Swaps in a minibinder against a bacterial Cys-tRNA deacylase

One arginine stands out among the aspartates and glutamates of this site on the bacterial Cys-tRNA(Pro)/Cys-tRNA(Cys) deacylase. The structures and outcomes described here were all computed, and nothing was measured experimentally.

Target sequence: MMVNNVVRFLNAKKVRYKLLESPPVHRSAVDTAKLFNLDPDSVFKTIVMKKNTPGKPILCIVPGSYTADEKKVAALLKEKKVSVVTQNEAERRTKAEAGGISPLALINHGFTMLLDESAELYPEIAISGGQRGMTILIAPHDLIQLTSPIIADIARRTDE

Starting binder, 63 residues: ESFEEERERSLRWMRRLVERIGDARRAGDIELANEATALLIRVIIRLIRRILKHFFGIEIPDQ

This is the structural model for those sequences.
């Protein structure tokens, strides 16, 4: 079984989860869903946004066939404008290692976390474990307790 | 959470699920279409139960 700081954290908190292991290559949320025979919209990805004002970025946890809606996020946070950052900037600001950004790795780092409300439709959702080939299947209630996100309608379809 | 907030969230979920069903059917993905339909039905039933409770004081067992 793959082990990293996220898995150690979940074990220490005695949180129920399932570890889904795959070859250690980058994979989209939709391709991950296909690999494990999951609903693509139950596989969530983390999109990093910045405000025009100084501060830590915003982490938006949204379904795999969606993206974070800048207008909805700005309205929710009462900001004039927010924008998605580049992948390179996202990795720099989150200090993410290869394999994608995991909200479980960023707890207590001062980020504002937003979770798309559709997560609560599913008994379990999949998120990155913070490492290539590592996918964590977890109940949305447990993710919410661990990350204390703002839960709202924050997603739009990628082709809009 | 107020009834109006729950109703609006349920309607947003229904719209997303209707879109998913349509997309799945166009792609020939019958299993996904069926799974999305089952989720839609559960959202509709839950909303109906909330409407009956809110306006009429009728509680329907969750079976």
């Amino acid at each position: 079984m793959m082990v990293n700081n996220v898995v150690r954290f979940l074990n220490a908190k005695k949180v129920r989860y399932k570890l889904l292991e795959s070859p250690p290559v980058h994979r989209s949320a939709v391709d991950t869903a296909k690999l494990f025979n999951l609903d693509p919209d139950s596989v969530f990805k983390t999109i990093v946004m910045k405000k025009n004002t100084p501060g830590k970025p915003i982490l938006c946890i949204v379904p795999g066939s969606y993206t974070a809606d800048e207008k909805k996020v700005a309205a929710l946070l009462k900001e004039k404008k927010v924008s998605v950052v580049t992948q390179n900037e996202a990795e720099r600001r989150t200090k993410a290692e290869a394999g994608g950004i995991s909200p479980l790795a960023l707890i207590n780092h001062g980020f504002t976390m937003l979770l798309d409300e559709s997560a609560e439709l599913y008994p379990e959702i999949a998120i990155s474990g913070g490492q290539r080939g590592m996918t964590i299947l977890i109940a949305p209630h447990d993710l919410i307790q661990l990350t204390s996100p703002i839960i709202a309608d924050i997603a739009r379809r990628t082709d809009e | 959470e107020s009834f109006e907030e729950e109703r609006e969230r349920s309607l947003r979920w229904m719209r997303r699920l209707v879109e998913r069903i349509g997309d799945a059917r166009r792609a020939g993905d019958i299993e996904l279409a069926n799974e999305a339909t089952a989720l839609l039905i559960r959202v509709i039933i839950r909303l109906i139960r909330r409407i009956l409770k809110h306006f009429f004081g009728i509680e329907i067992p969750d079976q």

That arginine is the target's Arg157. The starting binder met the site mainly with its first helix, while Leu39 on its second helix rested against target Tyr122. Each design was made from the best one so far, the parent, and compared with it.

If p.Trp13Tyr + p.Arg16Met + p.Leu17Phe were tested, it should come out behind the parent. On the binder's first helix, Trp13 had lain against target Glu117 and Leu121, and Leu17 had grazed the same leucine. Binder Arg16 had formed salt bridges with target Asp116 and Asp153, hydrogen-bonded to Ser118 and leaned on Tyr66. Methionine cannot supply that charge, a plausible cost, but the swaps came together and the variant had no reliable placement.

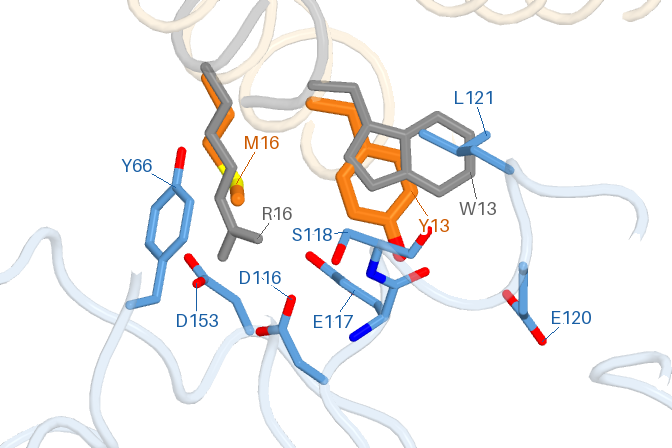
The p.Trp13Tyr and p.Arg16Met swaps near target Tyr66, Asp116, Glu117, Leu121 and Asp153, with old side chains gray, new ones orange and target residues blue. The close-ups each come from a single predicted structure, whose polar contacts are dashed; the text goes by what most predictions agree on, which may be fewer bonds.

The predicted summary for p.Ser10Leu + p.Trp13Phe was a setback. Binder Ser10, on the first helix, had no lasting contact to lose, while phenylalanine offered a smaller ring to target Glu117 and Leu121. How this design would bind remained uncertain.

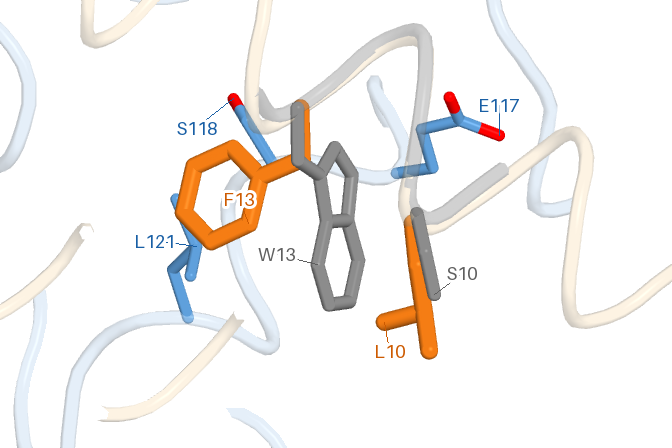
The p.Ser10Leu + p.Trp13Phe design laid onto the parent's pose, with target Glu117, Ser118 and Leu121.

After p.Trp13Phe alone, the binder was predicted to hold the target more loosely than the parent did. No dependable pose emerged. In this background, losing tryptophan's broad ring may have left too little surface against target Glu117 and Leu121.

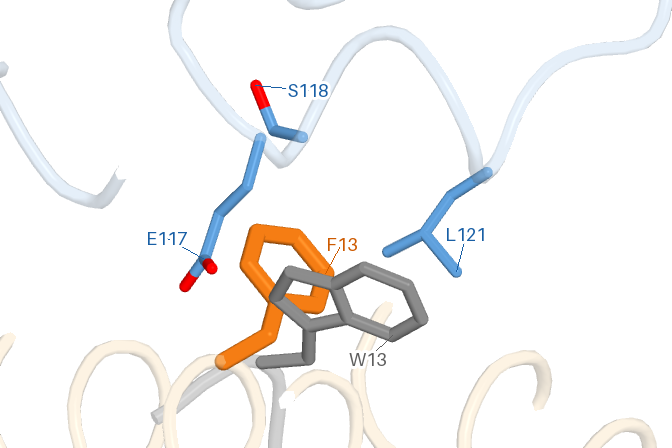
The p.Trp13Phe swap beside target Glu117, Ser118 and Leu121.

For p.Arg12Ile + p.Arg16Asn, expected binding was weaker than the parent's. Binder Arg12, a helical turn from Arg16, had paired with target Glu117 and Asp153. Both replacements were neutral, so the target's acids presumably lost their partners, although the new arrangement was unresolved.

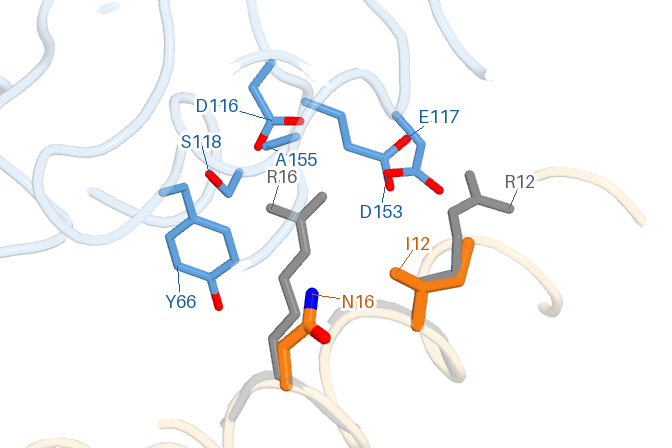
The p.Arg12Ile + p.Arg16Asn design overlaid on the parent's pose, with target Tyr66, Asp116, Glu117 and Asp153.

For p.Arg12Lys + p.Arg16His, the model expected binding to fall. Lysine keeps the charge but has fewer hydrogen-bond donors than arginine, and histidine is shorter and mostly neutral. Either might have served target Asp116, Glu117 and Asp153 less well. The design could not be placed with confidence.

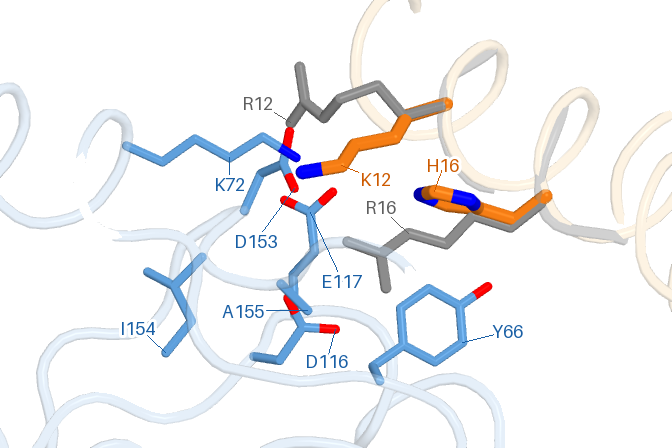
The p.Arg12Lys + p.Arg16His design set on the parent's pose, near target Asp116, Glu117 and Asp153.

Put to a test, p.Leu17Phe + p.Glu19Tyr would be expected to trail the parent. Binder Glu19, on the first helix, had bridged to target Arg157 while lying near the like-charged Glu160. Tyrosine gave up that charge, and phenylalanine added bulk near target Leu121. With the pose in doubt, neither could be singled out.

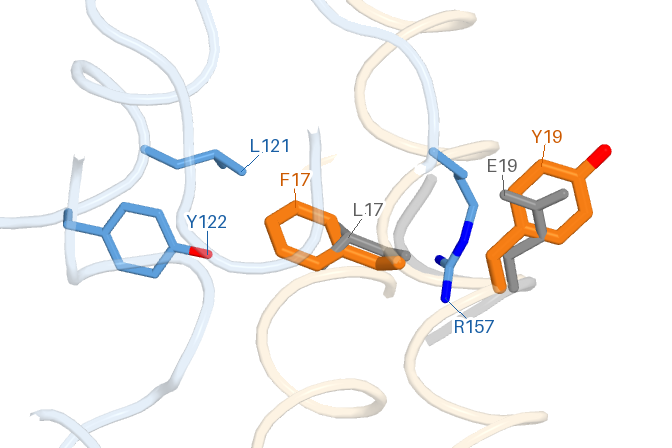
The p.Leu17Phe + p.Glu19Tyr design superimposed on the parent's pose, with target Leu121, Tyr122 and Arg157.

In summary, p.Arg12Lys + p.Glu19Pro was a computed step back. Besides altering the partner of target Glu117 and Asp153, it removed an acid facing target Arg157. Proline lacks a backbone hydrogen-bond donor and may also have bent the first helix. No clear binding mode was found.

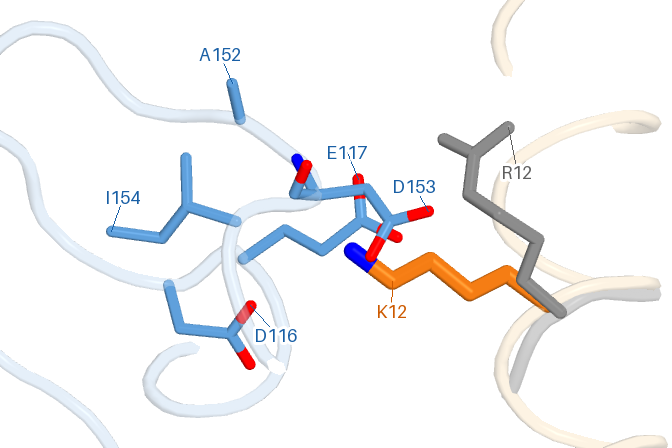
The p.Arg12Lys swap laid onto the parent's pose, near target Asp116, Glu117 and Asp153.

With p.Asp23Glu, the modelled grip was looser than the parent's. Binder Asp23, late in the first helix, had formed a salt bridge with target Arg157. Glutamate keeps the charge and adds one methylene, so reach may have mattered, though there was no trustworthy pose to confirm it.

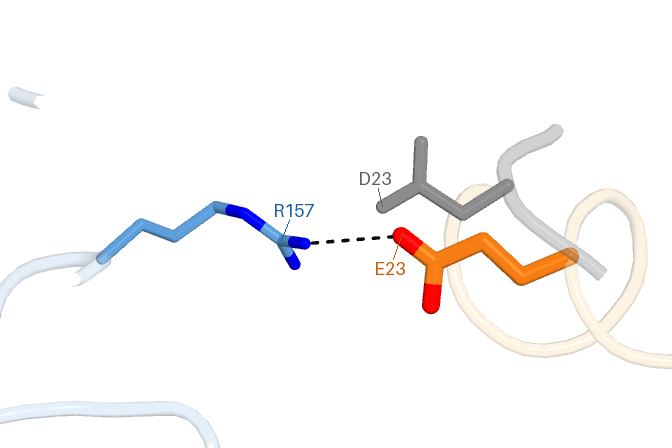
The p.Asp23Glu swap beside target Arg157.

For p.Trp13Phe + p.Ala36Thr + p.Arg42Asn, expected binding was stronger than the parent's. Binder Phe13 sat against target Glu117 and Leu121, as tryptophan had, and also met Ser118. Binder Leu17 settled onto target Leu121, and binder Arg16 was no longer close to the target's positive Lys72. Positions 36 and 42, on the second helix, made no steady target contact before or after. Since p.Trp13Phe had lost on its own, one or both of its companions apparently made the difference, perhaps through the seating of the helices. This design became the parent.

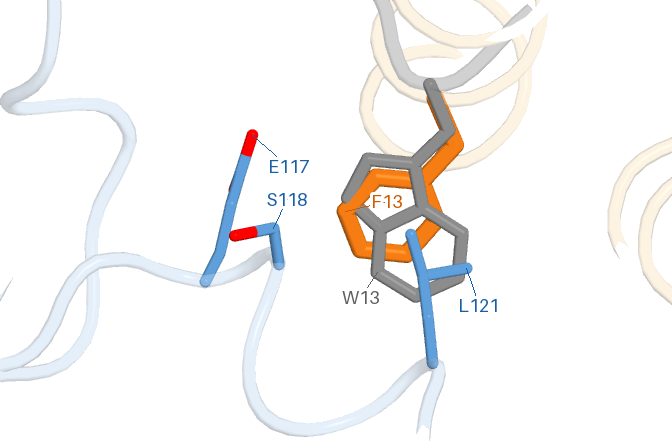
The p.Trp13Phe swap with target Glu117, Ser118 and Leu121.

For p.Arg12Asn + p.Glu19Arg, the model expected binding to drop sharply. Asparagine could not replace binder Arg12's salt bridges to target Glu117 and Asp153. In this parent, binder Glu19 merely lay near target Glu160, so reversing its charge might have seemed helpful. Any such benefit failed to rescue the pair, whose placement was uncertain.

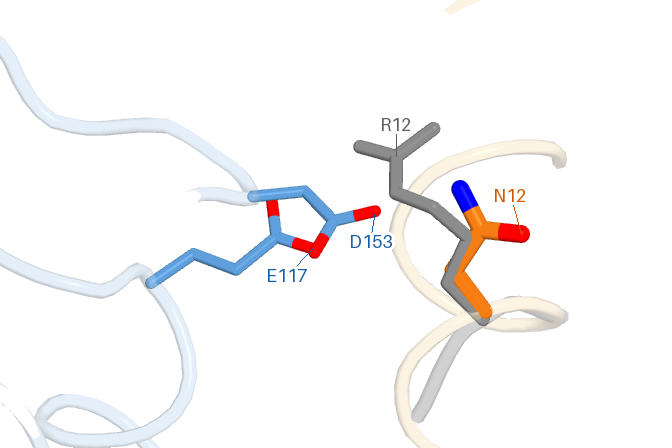
The p.Arg12Asn swap overlaid on the parent's pose, with target Glu117 and Asp153.

If tested, p.Glu35Gln should finish far behind the parent. Binder Glu35, on the second helix, had no persistent target contact, yet turning its acid into an amide left the complex poorly defined. The contacts did not explain this.

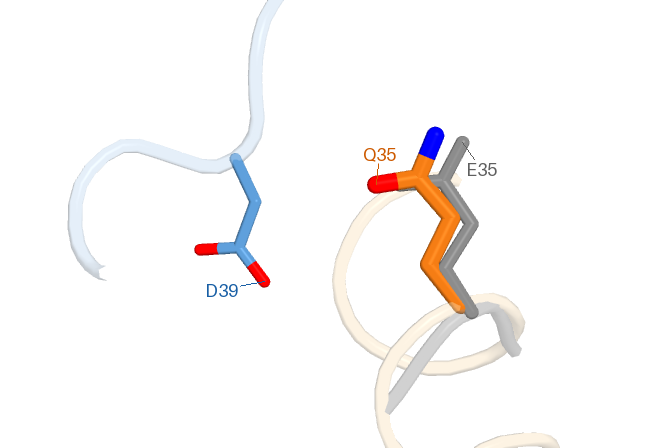
The p.Glu35Gln swap set on the parent's pose, near target Asp39.

The computed verdict on p.Ile45Phe was a large setback. Binder Ile45, also on the second helix, made no steady contact with the target, and the variant had no credible pose. A larger ring could have disturbed the binder's own packing, but that was conjecture.

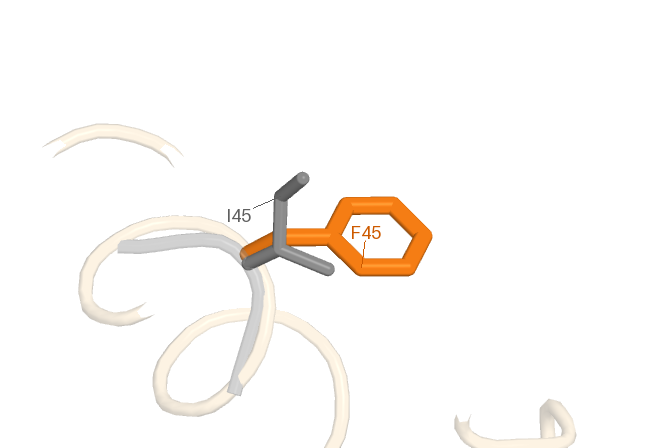
The p.Ile45Phe swap laid onto the parent's pose, with no target residue near enough to draw.

After p.Arg16Ile + p.Arg20Glu, the binder was predicted to hold on far more loosely than the parent. Binder Arg20, on the first helix, had bridged to target Asp39 and Asp41 and hydrogen-bonded to Tyr122. Glutamate probably brought repulsion there, while isoleucine forfeited Arg16's pairing with target Asp116 and Asp153. The model could not settle on a placement.

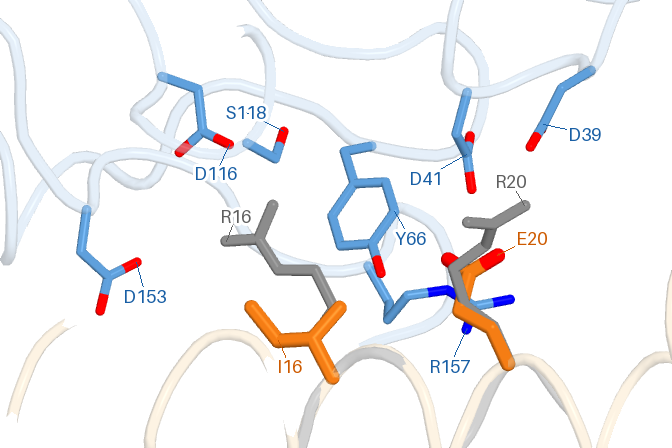
The p.Arg16Ile + p.Arg20Glu design overlaid on the parent's pose, with target Asp39, Asp41, Asp116 and Asp153.

For p.Ala24Trp, predicted binding was stronger than the parent's. Alanine, near the end of the binder's first helix, had made no regular contact, whereas tryptophan reached target Pro40. Aromatic rings stack well on proline, which probably explained the gain. It came even though binder Arg20 lost its salt bridge to target Asp39, its packing against Asp41 and its hydrogen bond to Tyr122, and drew near the like-charged Arg157. The swap was carried forward.

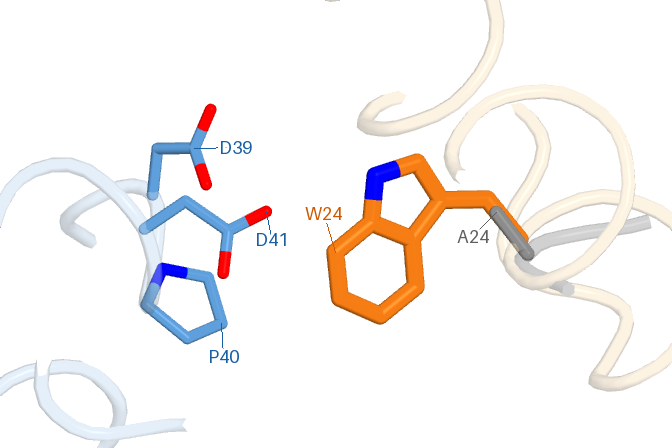
The p.Ala24Trp swap with target Asp39, Pro40 and Asp41.

For p.Ala33Phe, the model expected binding to decline. Neither side chain at this second-helix position engaged the target. Binder Arg20 regained its packing against target Asp41, so the contacts offered no reason for the loss.

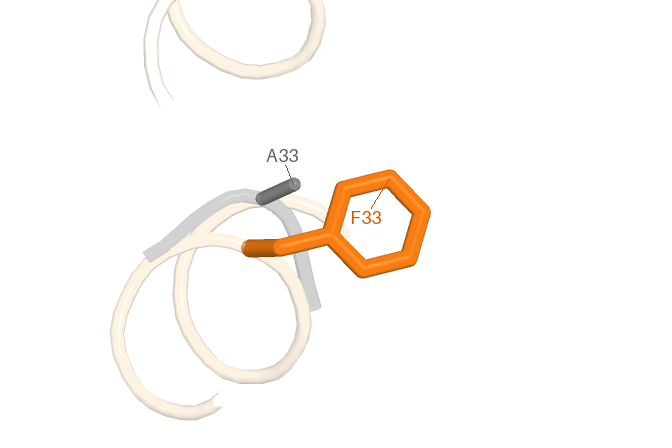
The p.Ala33Phe swap, with no target residue within drawing range.

In a test, p.Phe13Tyr + p.Trp24Ala + p.Thr36Leu should land well behind the parent. It removed the ring on target Pro40, added a hydroxyl to the ring against target Glu117, Ser118 and Leu121, and enlarged a residue that had just brushed target Asp39. Undoing the tryptophan likely contributed, but the pose was unreliable and the shares could not be separated.

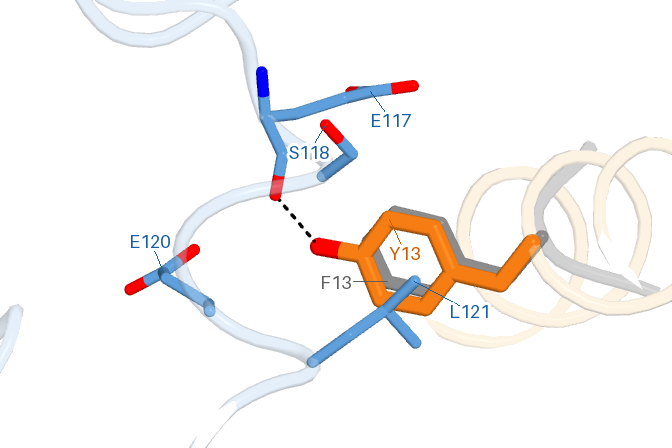
The p.Phe13Tyr swap near target Glu117, Ser118, Glu120 and Leu121.

The predicted summary for p.Glu6Gln + p.Arg50Leu was an improvement. The swaps removed a charge from each of the binder's helices, and neither position touched the target steadily before or after. Any benefit was presumably indirect, and both were kept.

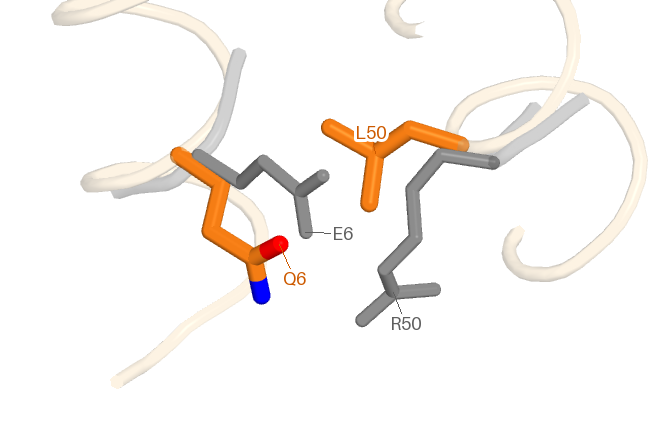
The p.Glu6Gln and p.Arg50Leu swaps, with no target residue close enough to show.

After p.Glu59Asp, the binder was computed to hold the target more tightly than the parent did. The swap shortened an acid in the loop near the binder's C-terminus. Neither residue had a lasting target contact, so the gain went unexplained. It too was kept.

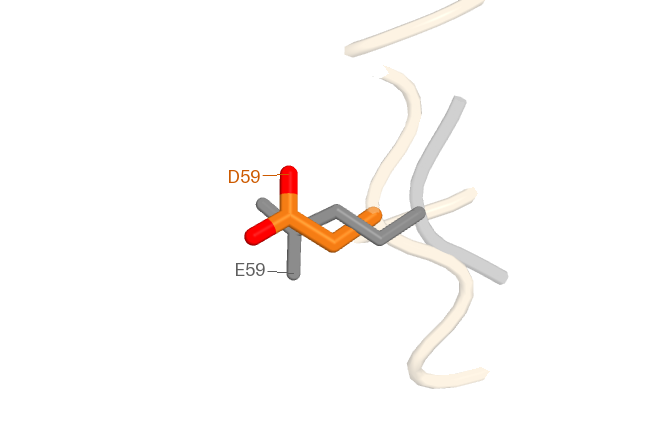
The p.Glu59Asp swap, with no target residue near enough to appear.

That design was the best overall, predicted to bind far better than the start and with a confidently modelled interface. It carried p.Glu6Gln + p.Trp13Phe + p.Ala24Trp + p.Ala36Thr + p.Arg42Asn + p.Arg50Leu + p.Glu59Asp.

Final binder: ESFEEQRERSLRFMRRLVERIGDWRRAGDIELANETTALLINVIIRLIRLILKHFFGIDIPDQ

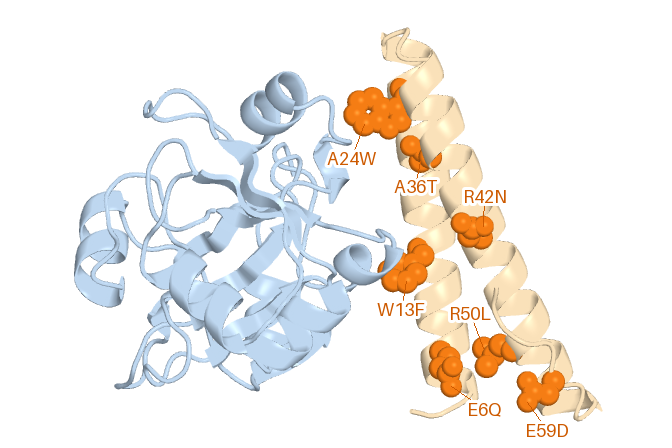
The final complex, with the target pale blue, the binder pale orange and side chains that differ from the start as orange spheres.

The predictions favored a first helix whose charges complemented the target's. Binder Arg12 paired with target Glu117 and Asp153, Arg16 with target Asp116 and Asp153, and Arg20 with target Asp41. Every design that replaced one of these arginines lost, although none was swapped alone. Binder Glu19 and Asp23 answered target Arg157, with aspartate preferred to glutamate at position 23.

Around those charges, the predictions favored nonpolar cover: binder Trp24 and Leu32 on target Pro40, Phe13 and Leu17 on target Leu121, and Leu39 on target Tyr122. Tryptophan at 24 was the clearest gain at the interface, while phenylalanine at 13 came out ahead only alongside Thr36 and Asn42. They argued against stripping or reversing the paired charges, against phenylalanine at binder positions 33 and 45, and against glutamine at 35, even though binder Glu35 ended up near the target's like-charged Asp39.